Researcher: The target is a cyclic nucleotide-binding domain-containing protein from the FCB group, possibly a single domain of it: MFQRLLPRRSLEILKICRPRSFSDREVLFEFGHKSTEMHILLSGALGVNATDGTRIAELFPITSVGEMGVIAGEPRTATVVAHNRASVFDLSKIKLEVLLKKYPDIGFLIYRNVIGLLSERLNNTN

The starting design is an 86-residue minibinder: MSSEEEIRAVALGAKLLFFEIASVFGPRFERDRDEFLEILYKGYERIAEIIDNSEELTAEDVHEEVIDLFEDMLDELEELEEEEEE

Computed backbone of the complex, before any changes:
Amino acid sequence: MFQRLLPRRSLEILKICRPRSFSDREVLFEFGHKSTEMHILLSGALGVNATDGTRIAELFPITSVGEMGVIAGEPRTATVVAHNRASVFDLSKIKLEVLLKKYPDIGFLIYRNVIGLLSERLNNTN
Amino acid sequence: MSSEEEIRAVALGAKLLFFEIASVFGPRFERDRDEFLEILYKGYERIAEIIDNSEELTAEDVHEEVIDLFEDMLDELEELEEEEEE
């Protein structure tokens, strides 16, 4: 049952995506700022910086970024900067919230993906 | 100015959804497998056409055309699936 609906749900997510690109060193978002969107990295690379400018991680396609602040309703927990030219899909928090009210089952898909990414990140930082 | 990178992002998103559709629907068609494959082939050709003709379009315009394609493709596949289950 749920598997047969997956392409329709994936299409609904794609409908709220907006393609966008960032130049080298362009800031996607800054620590402490309001979380209004998340991004899916499709090409290029992103650097994750601490408040003192220290590079604490690099992200490579295909992955999400900024999802925790959007999902949890919290400010940005790091500064994210494009490393080389990067292209992403932007997902607006407001549009995502509307979509989740209409299709709550999408929330399960997104939440599971976020938990999986956090588990991988925790294991890799040991 | 950066529309080519954004169009590549659209193309990758389309590829991911296309493969998901093929994976989900593929096991469902035994008798109507030729019709299923024709729908996939037509969809693939249309995606390639949209991307190849994107030179004077914005990435957002291309994205909307891809969305419309998948709406039609899923409608056709769901109708075919109903016939197969008969």
């Amino acid at each position: 049952m749920f598997q047969r609906l997956l392409p329709r749900r994936s299409l609904e997510i794609l409908k709220i995506c907006r393609p966008r690109s960032f130049s080298d060193r362009e800031v996607l978002f800054e620590f402490g700022h309001k979380s209004t969107e998340m991004h899916i990295l499709l090409s290029g690379a992103l650097g994750v910086n601490a408040t003192d400018g220290t590079r604490i991680a690099e992200l490579f396609p295909i992955t999400s970024v900024g999802e925790m602040g959007v999902i949890a309703g919290e400010p940005r927990t790091a500064t994210v900067v494009a490393h080389n030219r990067a292209s992403v899909f932007d997902l607006s928090k407001i549009k995502l919230e509307v979509l989740l009210k209409k299709y709550p089952d999408i929330g399960f898909l997104i939440y599971r993906n976020v938990i999986g990414l956090l588990s991988e990140r925790l294991n890799n930082t040991n | 100015m950066s529309s080519e990178e954004e169009i590549r992002a659209v193309a990758l998103g389309a590829k991911l959804l296309f493969f998901e559709i093929a994976s989900v629907f593929g096991p469902r068609f035994e008798r109507d497998r030729d019709e299923f494959l024709e729908i996939l082939y037509k969809g693939y050709e249309r995606i390639a056409e949209i991307i190849d003709n994107s030179e004077e379009l914005t990435a957002e315009d291309v994205h909307e055309e891809v969305i419309d394609l998948f709406e039609d493709m899923l409608d056709e596949l769901e109708e075919l699936e109903e016939e197969e289950e008969e």

How does it sit?

Modeller: All structures and binding effects here are computed, with no experimental measurements behind them. The binder's helices 1 and 3 cover target P7, L11, L14, P19 and L42, while acidic residues along helix 3 form salt bridges with target R4, R8 and K15. Each round builds on the best design so far and is compared with it; only improvements carry forward.

Researcher: Is predicted binding preserved, improved or reduced following L12→M/E20→Y?

Modeller: Greatly reduced, with no reliable pose. On helix 1, L12 originally touches target L42, while E20 lies against target L6 and P7 and hydrogen-bonds to target S10. Tyrosine may be too bulky there, but neither mutation is isolated.

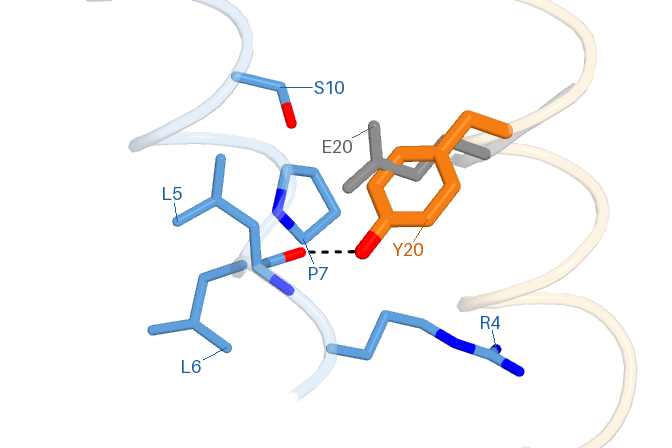
E20→Y near target L6, P7 and S10, with the old side chain gray, the new orange and target residues blue. Dashes in these pictures mark polar contacts in a single prediction; the discussion ignores those that don't recur across predictions.

Researcher: Is E6→L/H63→Y expected to keep, gain or lose binding?

Modeller: It is likely to lose much of it, and its placement is uncertain. Binder E6 hydrogen-bonds to target S21, and H63 to the backbone of target L14 and C17. Leucine's side chain cannot hydrogen-bond and tyrosine cannot copy histidine's geometry, so either could be responsible.

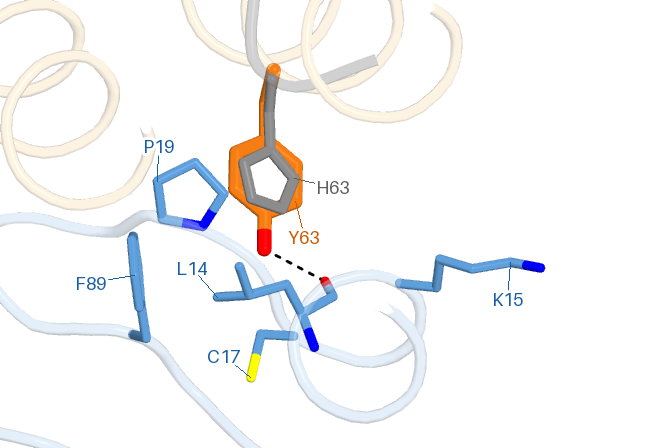
H63→Y near target L14, C17, P19 and F89.

Researcher: True or false: I21→V/E78→D makes a weaker binder.

Modeller: True, it is predicted to be weaker. V21 still touches target P7, and D78 still pairs with target R8. However, binder A59 slips off target P19, and H63 off target P19 and F89, suggesting that the shorter side chains shift the fit.

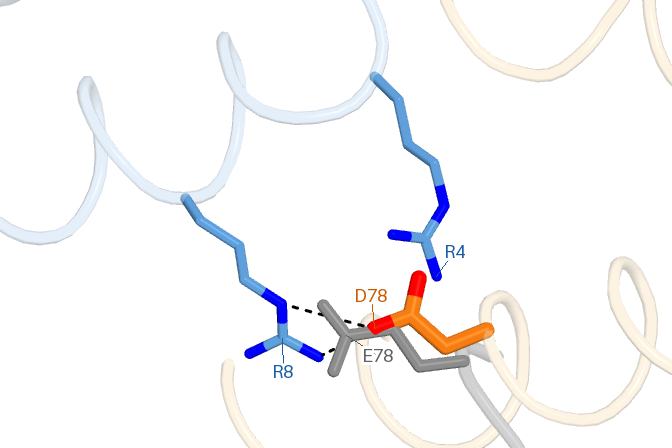
E78→D near target R4 and R8.

Researcher: Does L17→F/E85→D enhance binding?

Modeller: No, modelled binding is essentially unaltered. On helix 1, F17 reaches target P7, S10 and L14 as well as L11. But D85 loses the salt bridge to target R4, and binder A9 and I21 lose packing, perhaps cancelling any gain.

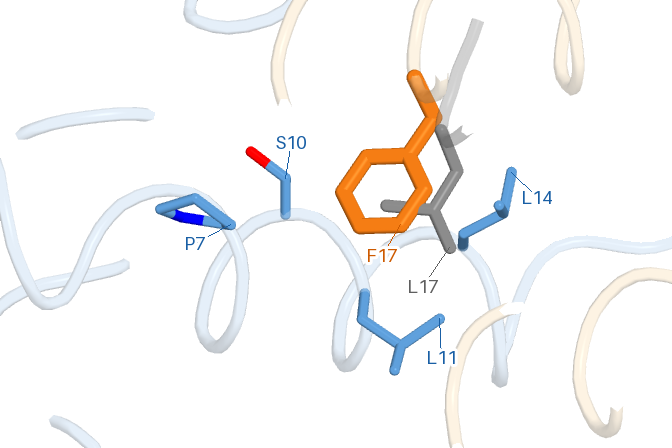
L17→F near target P7, S10, L11 and L14.

Researcher: What happens to binding with M1→S/L12→I?

Modeller: Predicted binding increases, and both carry forward. Position 1 has no lasting contact either way. I12 keeps leucine's contact with target L42, while binder L16 gains target I62 and L74 gains target L11. Isoleucine's branching may seat helix 1 better, though the credit cannot be separated.

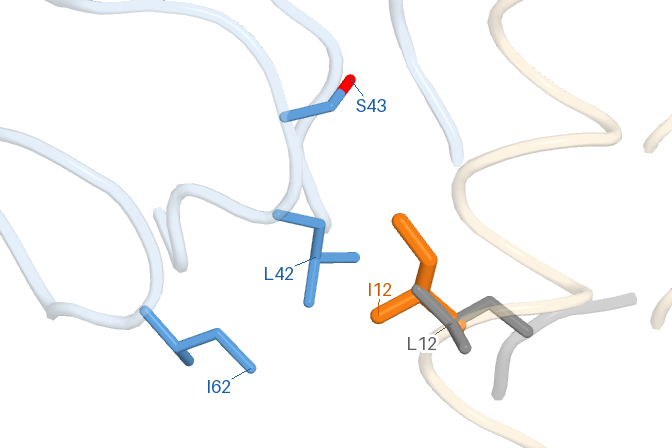
L12→I near target L42, S43 and I62.

Researcher: Is it correct that E20→Q/R28→L/L37→D outperforms the best design so far?

Modeller: Correct, it is predicted to, and all three stay. Q20 retains the hydrogen bond to target S10. L28 only grazes target R4, but removes a positive charge beside it, plausibly easing repulsion. Position 37, on helix 2, remains off the interface.

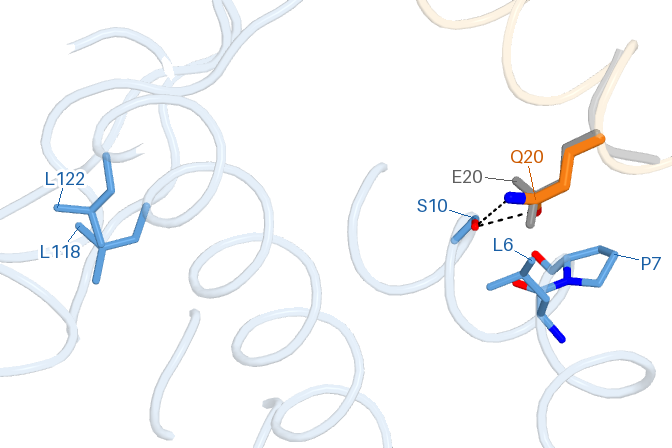
E20→Q near target L6, P7 and S10.

Researcher: Is binding preserved, improved or reduced following S2→K/E5→G?

Modeller: Improved in the prediction, so both are kept. Position 2 still just brushes target S21 and R85. Position 5 trades packing against target R85 for a backbone hydrogen bond to target S87. Binder S1, R8 and A9 gain contacts with target R85, S43 and P19 respectively, although E6 loses a hydrogen bond. Glycine may let helix 1 approach more closely.

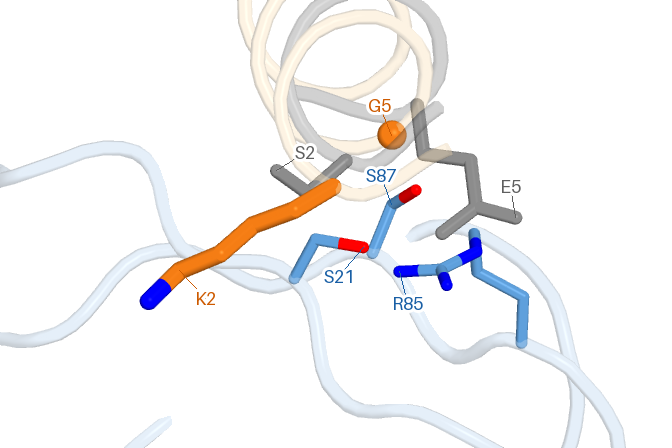
E5→G and S2→K near target S21, R85 and S87.

Researcher: Should I expect A9→Y/I67→Q to keep, gain or lose binding?

Modeller: Expect a large loss, with no dependable pose. Binder A9 nestles against target P19, S87 and F89, where tyrosine may not fit. I67 covers target L11, L14 and K15, a largely nonpolar patch that probably suits glutamine poorly.

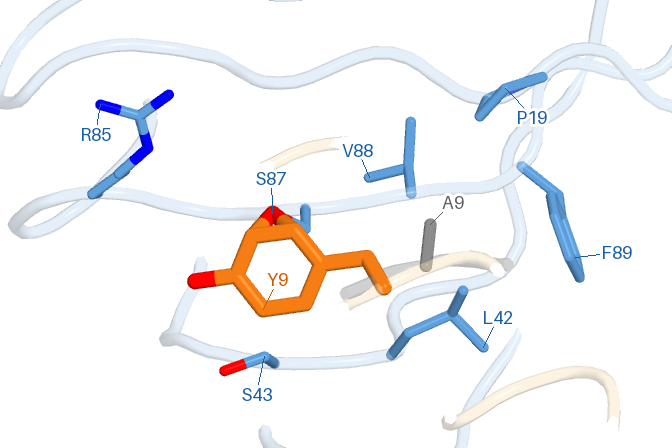
A9→Y near target P19, S87 and F89.

Researcher: True or false: G43→A/E81→L weakens binding.

Modeller: False; computed binding barely shifts. Position 43, on helix 2, stays clear of the target. L81 gives up the salt bridge to target R4, suggesting that this pairing late in helix 3 is dispensable.

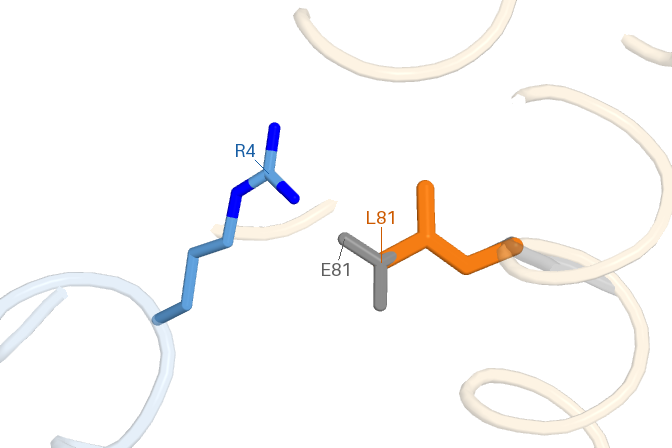
E81→L near target R4.

Researcher: Does A9→F/F25→D/I67→T enhance binding?

Modeller: No, predicted binding falls sharply, and no clear pose emerges. Again a ring replaces A9 and a polar residue replaces I67, so crowding and lost hydrophobic contact remain entangled explanations. D25 also puts a charge where phenylalanine rests against target R4 and P7.

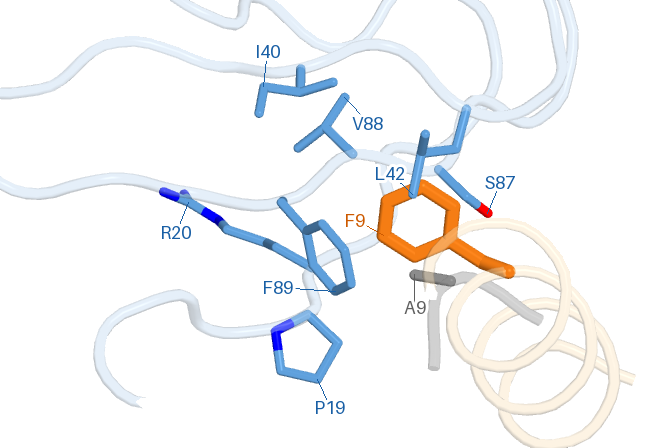
A9→F near target P19, S87 and F89.

Researcher: What happens with E6→W/L17→I/L74→Q?

Modeller: Modelled binding decreases steeply, leaving the pose unresolved. Beforehand, E6 lies along target P19, R20 and S21, L17 touches target L11, and L74 meets target P7 and R8. Added bulk, altered branching or new polarity could each disturb that fit.

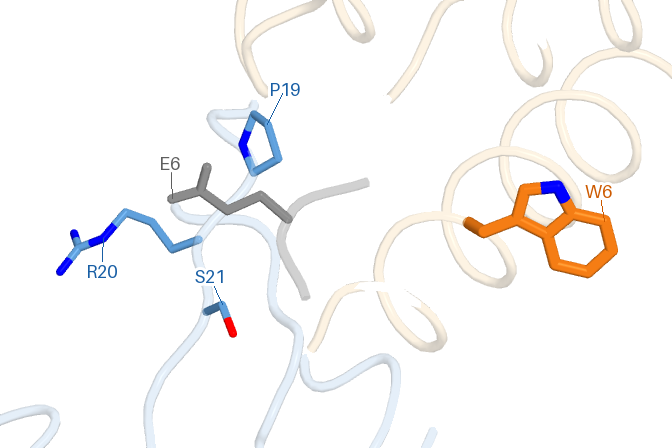
E6→W near target P19, R20 and S21, with the variant laid onto the earlier design's pose.

Researcher: Is it correct that G5→H/V24→W/E78→W outperforms the best design so far?

Modeller: Incorrect; it is predicted to underperform. W24 extends valine's contacts with target R4 and P7 to target F2, Q3 and L6, and H5 keeps the backbone bond while touching target R85. Yet W78 forfeits the salt bridge to target R8, and binder S1, R8 and A9 lose the contacts they had gained. These losses may outweigh the added packing.

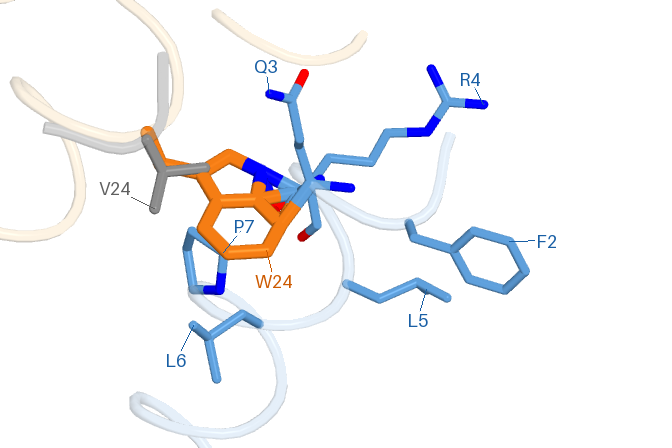
V24→W near target F2, Q3, R4, L6 and P7.

Researcher: Is binding preserved, improved or reduced following S1→D/K2→S?

Modeller: Preserved, by prediction. D1 loses the backbone hydrogen bond to target R85, and position 2 remains marginal. This hints that G5 matters more than K2 in their joint improvement.

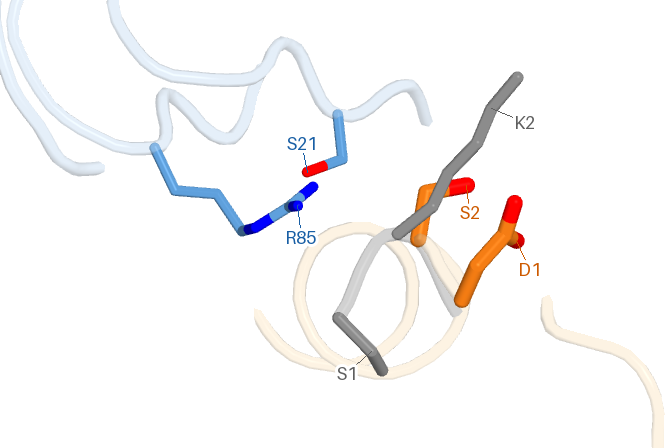
K2→S and S1→D near target S21 and R85.

Researcher: Is D32→F/E81→L expected to keep, gain or lose binding?

Modeller: It is likely to keep it. Loop position 32 makes no lasting contact with either side chain. The salt bridge from E81 to target R4 disappears again, along with some packing elsewhere, at little apparent cost.

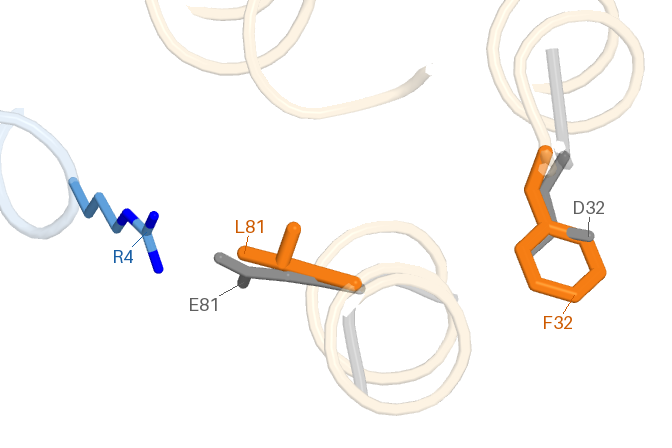
E81→L and D32→F, with target R4.

Researcher: True or false: Q20→E/E81→L makes a weaker binder.

Modeller: False; predicted binding hardly moves. L81 again barely reaches target R4, while E20, like glutamine, touches target L6 and hydrogen-bonds to target S10. The earlier gain alongside E20→Q may therefore owe more to R28→L or L37→D.

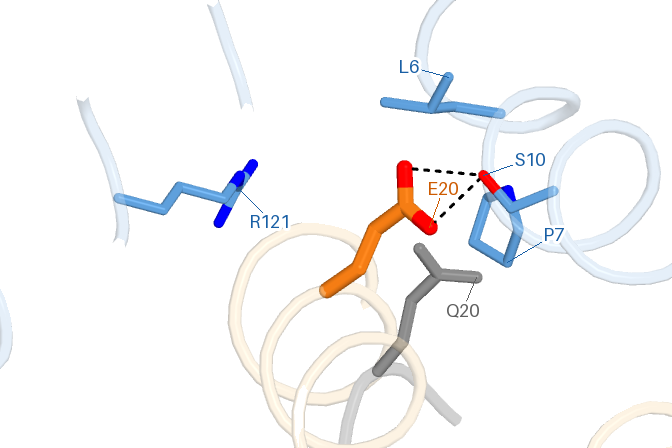
Q20→E near target L6, P7, S10 and R121.

Researcher: Does E38→R/Y44→K enhance binding?

Modeller: No, computed binding is about the same. Both helix 2 positions are off the interface before and after, probably leaving the added positive charge with little influence.

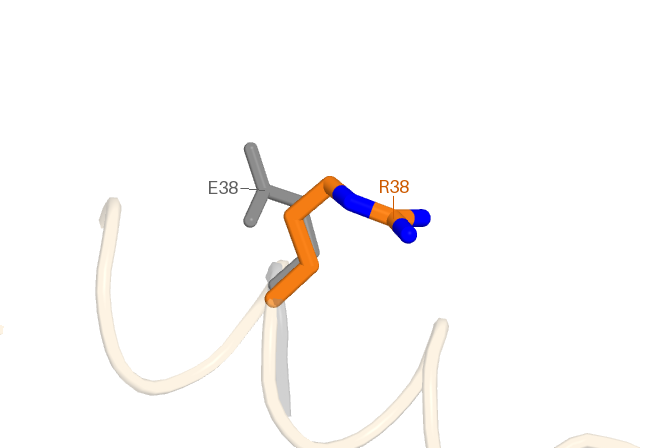
E38→R, with no target residue close enough to draw.

Researcher: What happens with G26→A/V66→I?

Modeller: Predicted binding stays put. Neither position, on helices 1 and 3 respectively, engages the target before or after this small increase in bulk, though binder A9 loses touch with target P19.

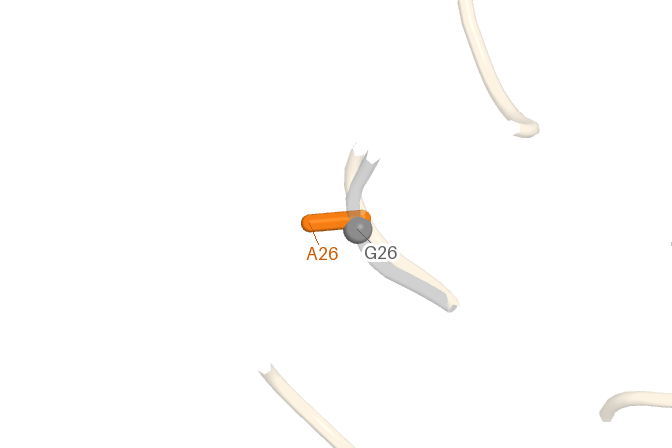
G26→A, with the old binder laid onto the new pose and no target residue close enough to draw.

Researcher: Which design is best overall?

Modeller: The one carrying M1→S/S2→K/E5→G/L12→I/E20→Q/R28→L/L37→D. It has a confidently modelled interface and is predicted to bind far better than the start.

Its sequence is: SKSEGEIRAVAIGAKLLFFQIASVFGPLFERDRDEFDEILYKGYERIAEIIDNSEELTAEDVHEEVIDLFEDMLDELEELEEEEEE

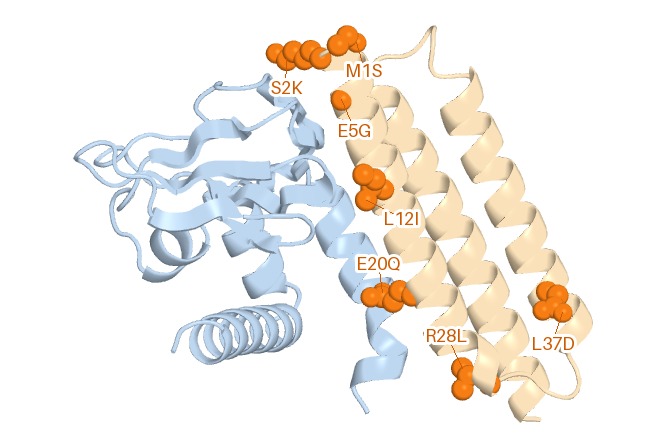
The final complex, with the target pale blue, the binder pale orange and side chains that differ from the start as orange spheres.

Researcher: What does this target want from a binder?

Modeller: The predictions favor nonpolar side chains at binder positions 17, 21, 24, 25, 67, 70 and 74, covering the helix that bears target P7, L11 and L14, with I12 and L16 against target L42 and I62. They favor small residues, G5 and A9, against the strands around target P19, S87 and F89.

The favored polar contacts are E6 beside target S21, glutamine or glutamate at 20 for target S10, H63 for the backbone of target L14 and C17, and acidic E71, D75 and E78 around target R8. A neutral residue at 28 may help beside target R4, whereas E81's salt bridge appears optional.

They disfavor combinations that put large rings at 6, 9 or 20, replace H63 with tyrosine, or make 25, 67 or 74 polar. Those mutations come in groups, so each one's share of the blame is an inference.